How does an antibody cover exposed hydrophobic side chains while also satisfying the charged groups and backbone around them? That was the problem posed by this site on the putative regulatory protein HPQ03_16430, where strands, helices and loops brought greasy and acidic residues close together.

The target sequence was: MEQNLLSIGFGSTVVADRVVAIVSPNSAPMKRLKDEAKKDKRLIDATHGRRTRAIIIMDSNHIVLSAIQAETVSQRYSTL

The starting antibody Fv was: VH: QVQLQESGPGLVKPSQTLSLTCSFSGFPFSSPGMAVGWIRQPSGKGLEWLAYISSSDEKNYNPSLKSRLTISKDTSKNQVSLKITSVTAADTAVYFCARIRIKRAGYWGQGTLVTVSS VL: DIQMTQSTSSLSASVGDRVTITCRASQRIFYRVAWYQQKPGKAVKLLIYYSFLLQSGVPSRFSGSGSGTDYTLTISSLQQEDFATYFCQQSRSFPWTFGQGTKLEIK

Modelled complex:
Amino acid sequence: MEQNLLSIGFGSTVVADRVVAIVSPNSAPMKRLKDEAKKDKRLIDATHGRRTRAIIIMDSNHIVLSAIQAETVSQRYSTL
Amino acid sequence: QVQLQESGPGLVKPSQTLSLTCSFSGFPFSSPGMAVGWIRQPSGKGLEWLAYISSSDEKNYNPSLKSRLTISKDTSKNQVSLKITSVTAADTAVYFCARIRIKRAGYWGQGTLVTVSS
Amino acid sequence: DIQMTQSTSSLSASVGDRVTITCRASQRIFYRVAWYQQKPGKAVKLLIYYSFLLQSGVPSRFSGSGSGTDYTLTISSLQQEDFATYFCQQSRSFPWTFGQGTKLEIK
């Protein structure tokens, strides 16, 4: 079984097979999703203090924040 | 342009094995989260997932049919195959294959009808 | 298995109408809902995944919402090409199960 790692910036990676969605942070449903994850301690901030540019939704219900633009993360995923 | 096409026997006698092949193009079957799977739809009825196989060879079977199903892939031919053993009239349906990526089936074939009849 | 119930089997509406189709899961599925469109003679088309995310190439008049066990598909201004059968599907746990479908008929 091969495990591919998706780079999400600053040396952080996620297991690509466990990614459910890669999306832009800029909509009301995405803000609500972030707030719910934060309350439930399921929010993982991998931005290192930079502006969030992508939200990565994991199979485990964790929500991972990246400072890499969602389109770029999606392109990296497509090329793995 | 992602394309998938099912091929099958059309008619199968009860107790025999039904063999289906999905031939696909327009994507490399190597990307993470990539899988191909099979769905069926009996006439006038709902849809039922049967099995899928991932690019990393992970196989998932619908437990209600698991003892009769075998899914396999031939990466060199861009094909995924499904076998269903010991068929009965209840296995008569349109069979679809679909590409699954990131847990969603964004591309489906047109379907192929298989009739189980004496 | 998680069961998905679409309580409405058919629905009639006119071009321009706002249409809502509802789907209920037998347990919480954490937004793992997809919506599919099926037309006779055509390949099945994915519209919505993760409850509210629009699939690429799908018109923006389609939207989804819901949480917990209750999820909806909305067509904000019905077009003639939207005459079809619509299925919800949970993607929480394999086998990914479908609702029985809602046939949308245009008056």
């Amino acid at each position: 079984m091969e495990q591919n790692l998706l780079s999400i910036g600053f040396g952080s990676t996620v297991v690509a097979d466990r990614v459910v969605a890669i999306v832009s942070p800029n909509s009301a449903p995405m803000k609500r999703l972030k707030d719910e994850a934060k309350k439930d301690k399921r929010l993982i901030d991998a931005t290192h203090g930079r502006r969030t540019r992508a939200i990565i939704i994991m199979d485990s219900n964790h929500i991972v924040l990246s400072a890499i633009q969602a389109e770029t993360v999606s392109q990296r995923y497509s090329t793995l | 342009q992602v394309q998938l096409q099912e091929s099958g026997p059309g008619l199968v006698k009860p107790s025999q094995t039904l063999s289906l092949t999905c031939s696909f193009s327009g994507f490399p079957f190597s990307s993470p989260g990539m899988a191909v799977g099979w769905i069926r739809q009996p006439s006038g009825k709902g849809l039922e997932w049967l099995a899928y196989i991932s690019s990393s060879d992970e196989k998932n079977y619908n437990p209600s049919l698991k003892s009769r199903l075998t899914i396999s892939k031939d990466t060199s031919k861009n094909q995924v195959s499904l076998k269903i053993t010991s068929v009965t009239a209840a296995d008569t349906a349109v069979y679809f294959c679909a590409r699954i990526r990131i847990k969603r089936a964004g591309y489906w074939g047109q379907g192929t009808l298989v009739t189980v009849s004496s | 298995d998680i069961q998905m119930t679409q309580s409405t089997s058919s629905l009639s509406a006119s071009v321009g109408d706002r249409v809502t189709i509802t789907c209920r899961a037998s347990q919480r599925i954490f937004y793992r809902v997809a919506w599919y469109q099926q037309k006779p003679g055509k390949a099945v088309k994915l519209l919505i995944y993760y409850s509210f995310l629009l699939q690429s190439g799908v018109p923006s008049r389609f939207s989804g919402s819901g949480s917990g066990t209750d999820y909806t598909l909305t067509i904000s201004s019905l077009q003639q090409e939207d005459f079809a059968t619509y299925f919800c599907q949970q993607s929480r746990s394999f086998p990914w199960t479908f609702g029985q479908g809602t046939k949308l008929e245009i008056k």

All the structures and binding outcomes that follow came from computation, and none was measured. HC and LC mark the antibody's heavy and light chains, each numbered sequentially. Each mutant was built on, and compared with, the best design up to that point, which we will call the baseline.

## Mutant 1: HC 31 and LC 50

With S to I at HC position 31 and Y to G at LC position 50, predicted binding trailed the baseline by a wide margin. The serine had made no steady contact, whereas the tyrosine had rested against target V20, L33 and I57. Losing that ring was the likelier cause, though the replacements came together and the mutant could not be placed reliably.

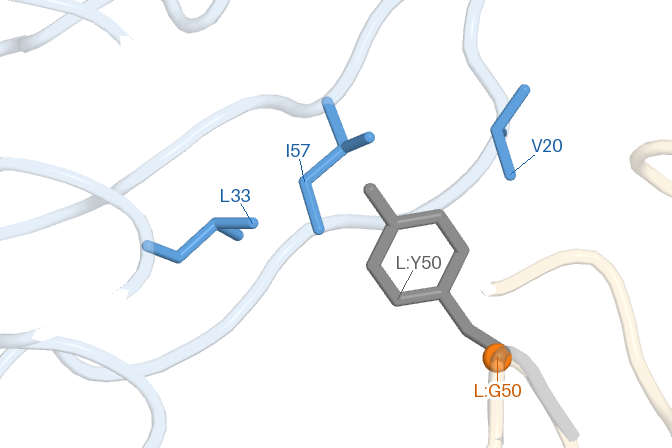
Y to G at LC position 50, overlaid on the earlier pose, with the old side chain gray, the new residue orange, and target V20, L33 and I57 blue. The close-ups each come from a single predicted structure, whose polar contacts are dashed; the text follows the consensus of the predictions, so the two can differ.

## Mutant 2: LC 31

For Y to M at LC position 31, the computed verdict was impaired binding. The tyrosine had packed against target L33 and E36 and hydrogen-bonded to the latter. No dependable pose emerged, but methionine presumably could not replace that bond.

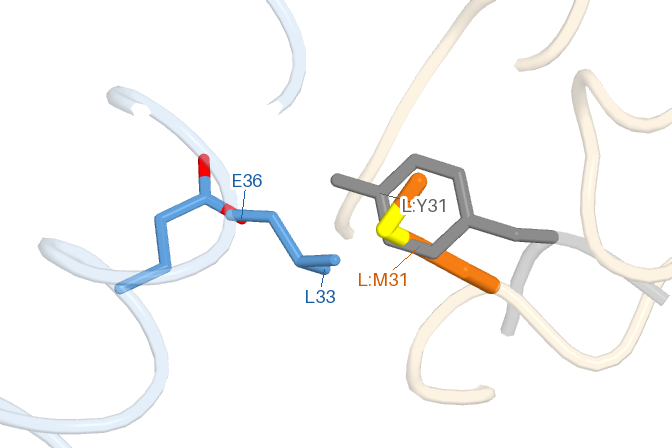
Y to M at LC position 31, beside target L33 and E36.

## Mutant 3: HC 102 and LC 31

Once the binder acquired I to T at HC position 102 and Y to W at LC position 31, the complex was predicted to be less stable. The isoleucine had covered target V19, V20 and Y77. Threonine offered less hydrophobic surface, and tryptophan lacked the hydroxyl that had suited target E36. With the pose uncertain, either could have been responsible.

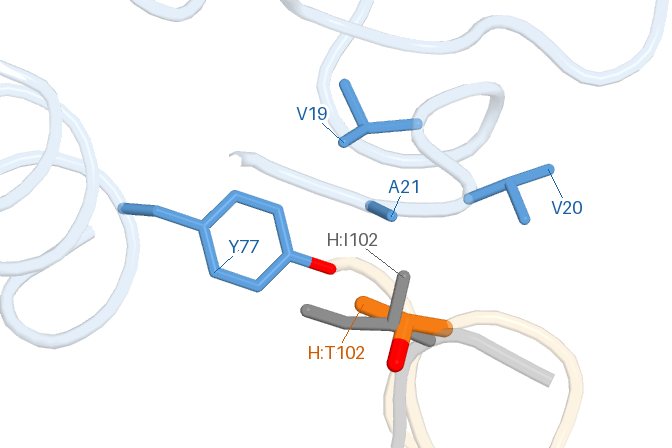
I to T at HC position 102, near target V19, V20, A21 and Y77.

## Mutant 4: HC 56

Following S to N at HC position 56, the modelled complex was about equally stable. Serine had lacked a steady partner, and asparagine only grazed target M1, E2 and D17, while HC E58 settled against target M1. These touches apparently added little, and the baseline stayed.

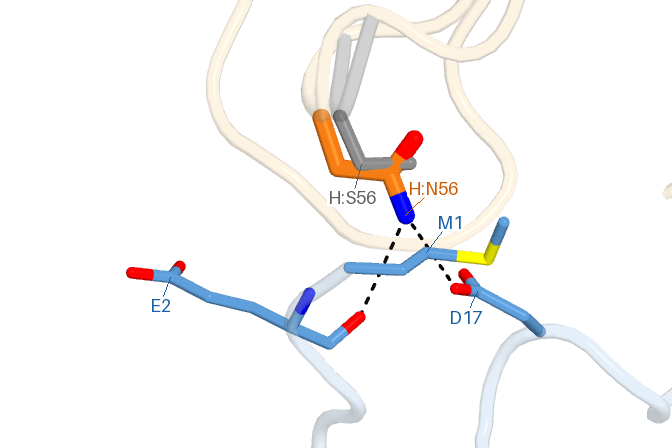
S to N at HC position 56, with target M1, E2 and D17.

## Mutant 5: HC 56

With S to F at HC position 56, predicted binding came out weaker than the baseline's. There had been no steady contact to lose, and no reliable pose explained the drop. Perhaps a bulky ring suited the target's polar loops poorly.

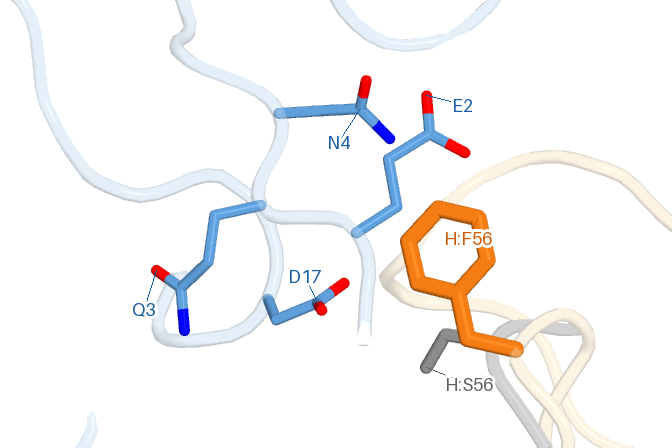
S to F at HC position 56, overlaid on the earlier pose near target E2, Q3, N4 and D17.

## Mutant 6: LC 32

R to L at LC position 32 gave essentially no change in predicted binding. Arginine had hydrogen-bonded to target N61 and the backbone of M58 and D59; leucine merely brushed target V20. Why did that cost so little? HC K103 gained packing against target D59, which may have compensated. The leucine was not kept.

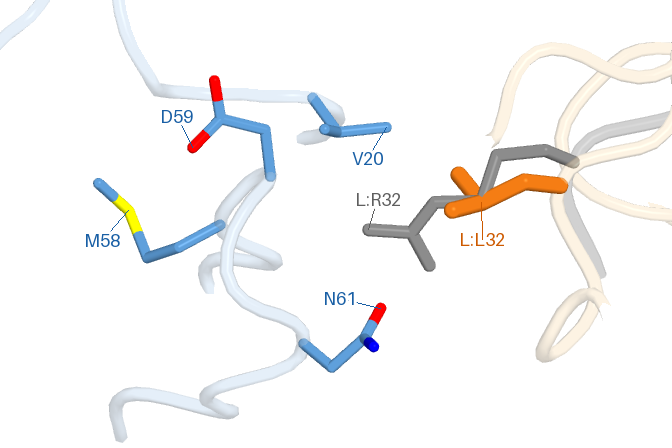
R to L at LC position 32, with target V20, M58, D59 and N61.

## Mutant 7: HC 56 and 102

Predicted binding by the mutant with S to K at HC position 56 and I to M at HC position 102 far surpassed the baseline's. Lysine formed a salt bridge with target D17, where serine had made no steady contact. Methionine retained the packing against target V19, V20 and Y77 and reached I22 as well. Either or both could have helped, and the pair entered the baseline.

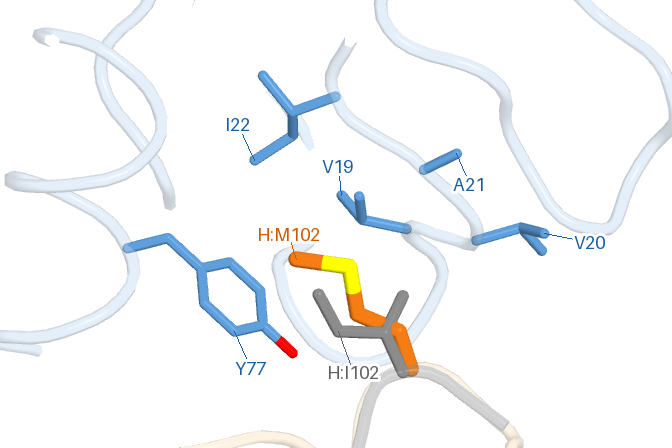
I to M at HC position 102, among target V19, V20, A21, I22 and Y77.

## Mutant 8: LC 49 and 50

When Y to P at LC position 49 and Y to N at LC position 50 were introduced, the computed verdict was severe impairment. The binder adopted a different pose. LC 49, a framework position, went from skimming target A21 to lying against Y77, while LC 50 traded packing with target L33 and I57 for a hydrogen bond to the V19 backbone. Lost aromatic cover and a proline-constrained backbone were both plausible causes.

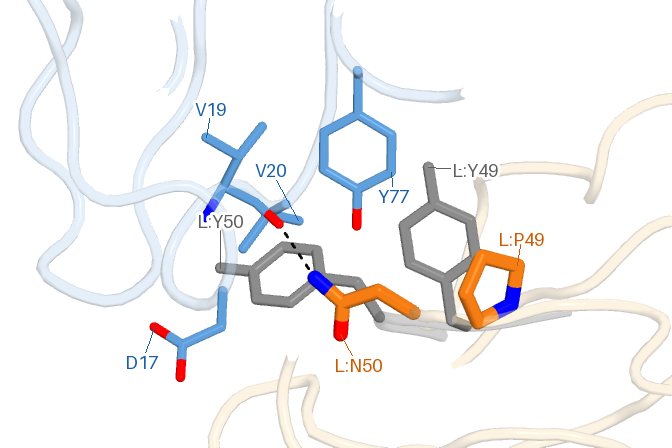
Y to N at LC position 50 and Y to P at LC position 49, with the old binder overlaid on the new pose near target D17, V19, V20 and Y77.

## Mutant 9: LC 31

With the binder carrying Y to F at LC position 31, the complex was predicted to be much less stable. Notice how little was removed: just a hydroxyl. The ring still met target L33, but the hydrogen bond to E36 disappeared. Together with the methionine and tryptophan mutants, this suggested that the bond mattered.

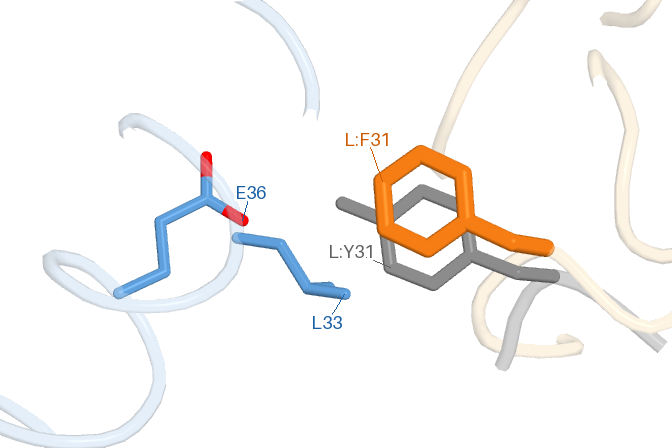
Y to F at LC position 31, beside target L33 and E36.

## Mutant 10: HC 102 and LC 32

Following M to V at HC position 102 and R to D at LC position 32, the modelled complex was more stable. Valine kept target V19 and V20 but exchanged I22 and Y77 for R18 and D59. Aspartate gave up arginine's hydrogen bonds and only grazed target N61. Meanwhile, HC K103 gained packing against target D59, and HC R104 lost its bond to the target V20 backbone. These mixed changes did not clearly explain the gain. Both replacements were carried forward.

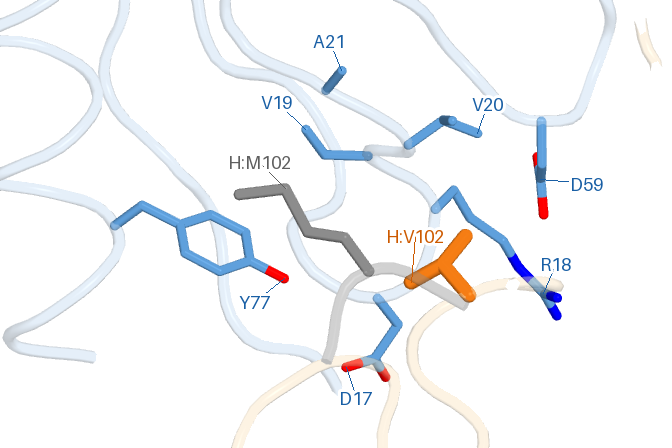
M to V at HC position 102, with target D17, R18, V19, V20, A21, D59 and Y77.

## Mutant 11: HC 103 and LC 94

With K to R at HC position 103 and F to Y at LC position 94, predicted binding came out about equal to the baseline's. Arginine still lay against target D59, swapping a backbone hydrogen bond for a salt bridge, and HC R104 regained its bond to target V20. Neither ring at LC 94 made steady contact. It looked like an even trade, and the baseline stood.

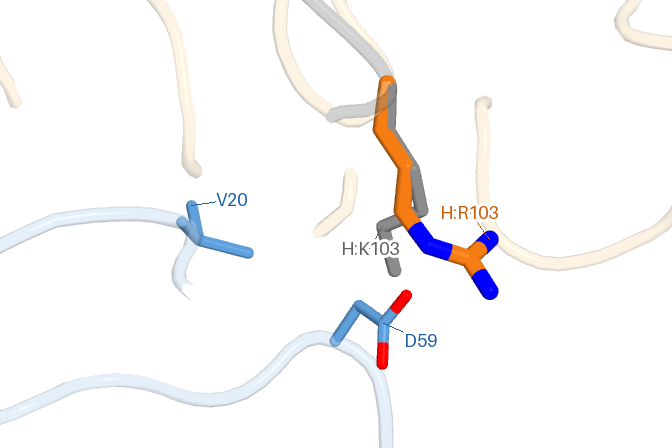
K to R at HC position 103, near target V20 and D59.

## Mutant 12: LC 49 and 50

Y to D at LC position 49 with Y to W at LC position 50 made a worse predicted binder. Tryptophan kept target L33 and I57 and added V20, but aspartate lost the light touches on target V20 and A21, and LC Y31 stopped packing against target E36. The larger ring may have disturbed its neighbour, or the new charge may have been unwelcome.

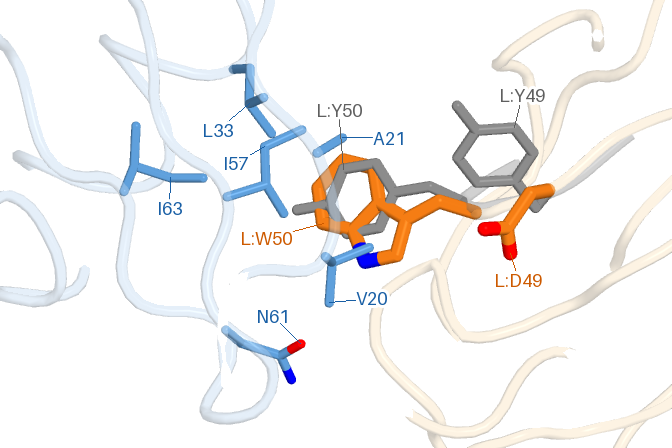
Y to W at LC position 50 and Y to D at LC position 49, with target V20, A21, L33, I57, N61 and I63.

## Mutant 13: HC 32

Predicted binding by the mutant with P to Y at HC position 32 fell behind the baseline's. Proline had nestled against target A16, Y77 and L80, with a backbone hydrogen bond to Y77. Tyrosine touched target N4, A16, D17 and L80 but lost both interactions with Y77. Proline's compact, rigid shape probably helped position this loop.

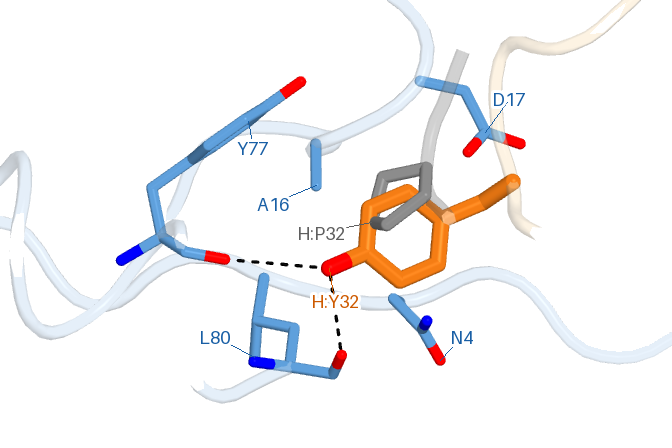
P to Y at HC position 32, among target N4, A16, D17, Y77 and L80.

## Mutant 14: HC 56 and LC 53

For K to N at HC position 56 with L to I at LC position 53, the computed verdict was impairment. The salt bridge to target D17 gave way to packing against M1. Leucine's contact with target V23 loosened into glancing touches on A21, V23 and I57, and HC P32 lost its backbone bond to target Y77. Any of these losses could have contributed.

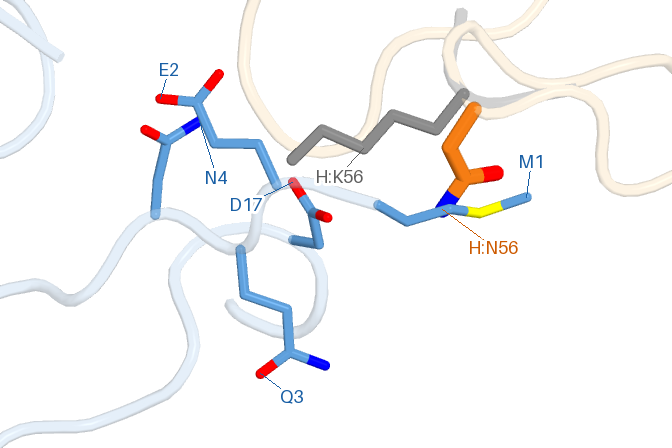
K to N at HC position 56, near target M1, E2, Q3, N4 and D17.

## Mutant 15: LC 92

Once the binder acquired R to F at LC position 92, the complex was predicted to be more stable, and the replacement was kept. Arginine had brushed target S60 and N61, and phenylalanine only brushed N61. The benefit may have been indirect, since LC D32 gained a hydrogen bond to target N61.

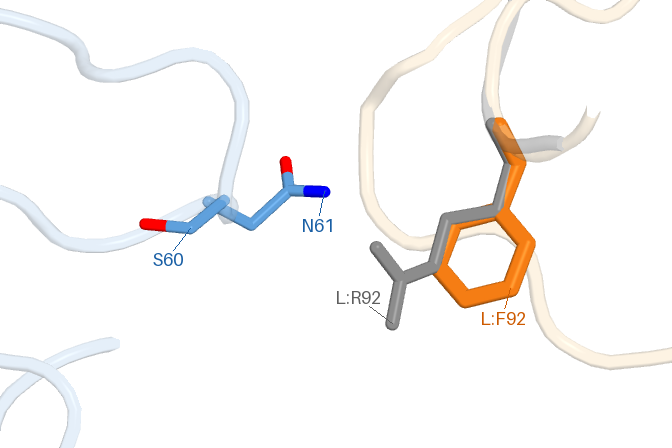
R to F at LC position 92, beside target S60 and N61.

## What the predictions favored

That last mutant was the best overall, with predicted binding far better than the start's. It carried HC K56 and V102 and LC D32 and F92.

Its sequence was: VH: QVQLQESGPGLVKPSQTLSLTCSFSGFPFSSPGMAVGWIRQPSGKGLEWLAYISSKDEKNYNPSLKSRLTISKDTSKNQVSLKITSVTAADTAVYFCARIRVKRAGYWGQGTLVTVSS VL: DIQMTQSTSSLSASVGDRVTITCRASQRIFYDVAWYQQKPGKAVKLLIYYSFLLQSGVPSRFSGSGSGTDYTLTISSLQQEDFATYFCQQSFSFPWTFGQGTKLEIK

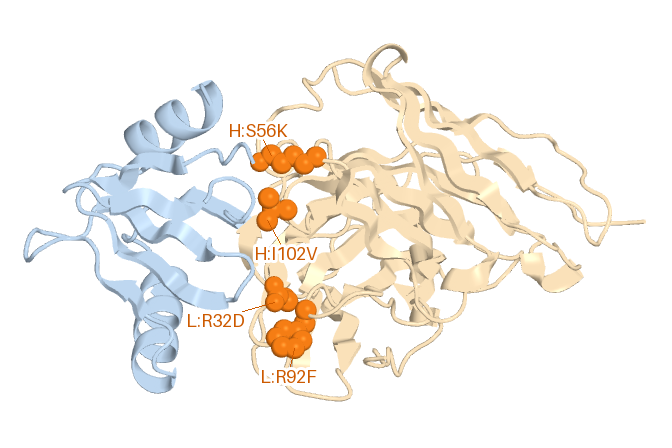
The whole final complex, with the target pale blue, the binder pale orange, and side chains that differ from the start as orange spheres.

So what did this target want? On the HC, the predictions favored proline at 32 against target A16, Y77 and L80, lysine at 56 opposite target D17, and a hydrophobic side chain at 102 over target V19 and V20, though the support for those last two choices came from paired replacements. HC R101, K103 and R104 added hydrogen bonds to the target backbone.

On the LC, the clearest preference was tyrosine at 31, with its ring on target L33 and its hydroxyl available to E36. LC Y50 covered target L33 and I57, while LC F52 and L53 extended the hydrophobic contact to target P29, M30 and V23. Near target N61, arginine was dispensable at LC 32, and phenylalanine was preferred to it at LC 92.

The predictions argued against large rings at HC 32 and 56, against removing the hydroxyl at LC 31 and, with the caution due to paired replacements, against replacing LC Y50. They favored keeping the target's hydrophobic patches covered while giving its D17 and E36 well-placed polar partners.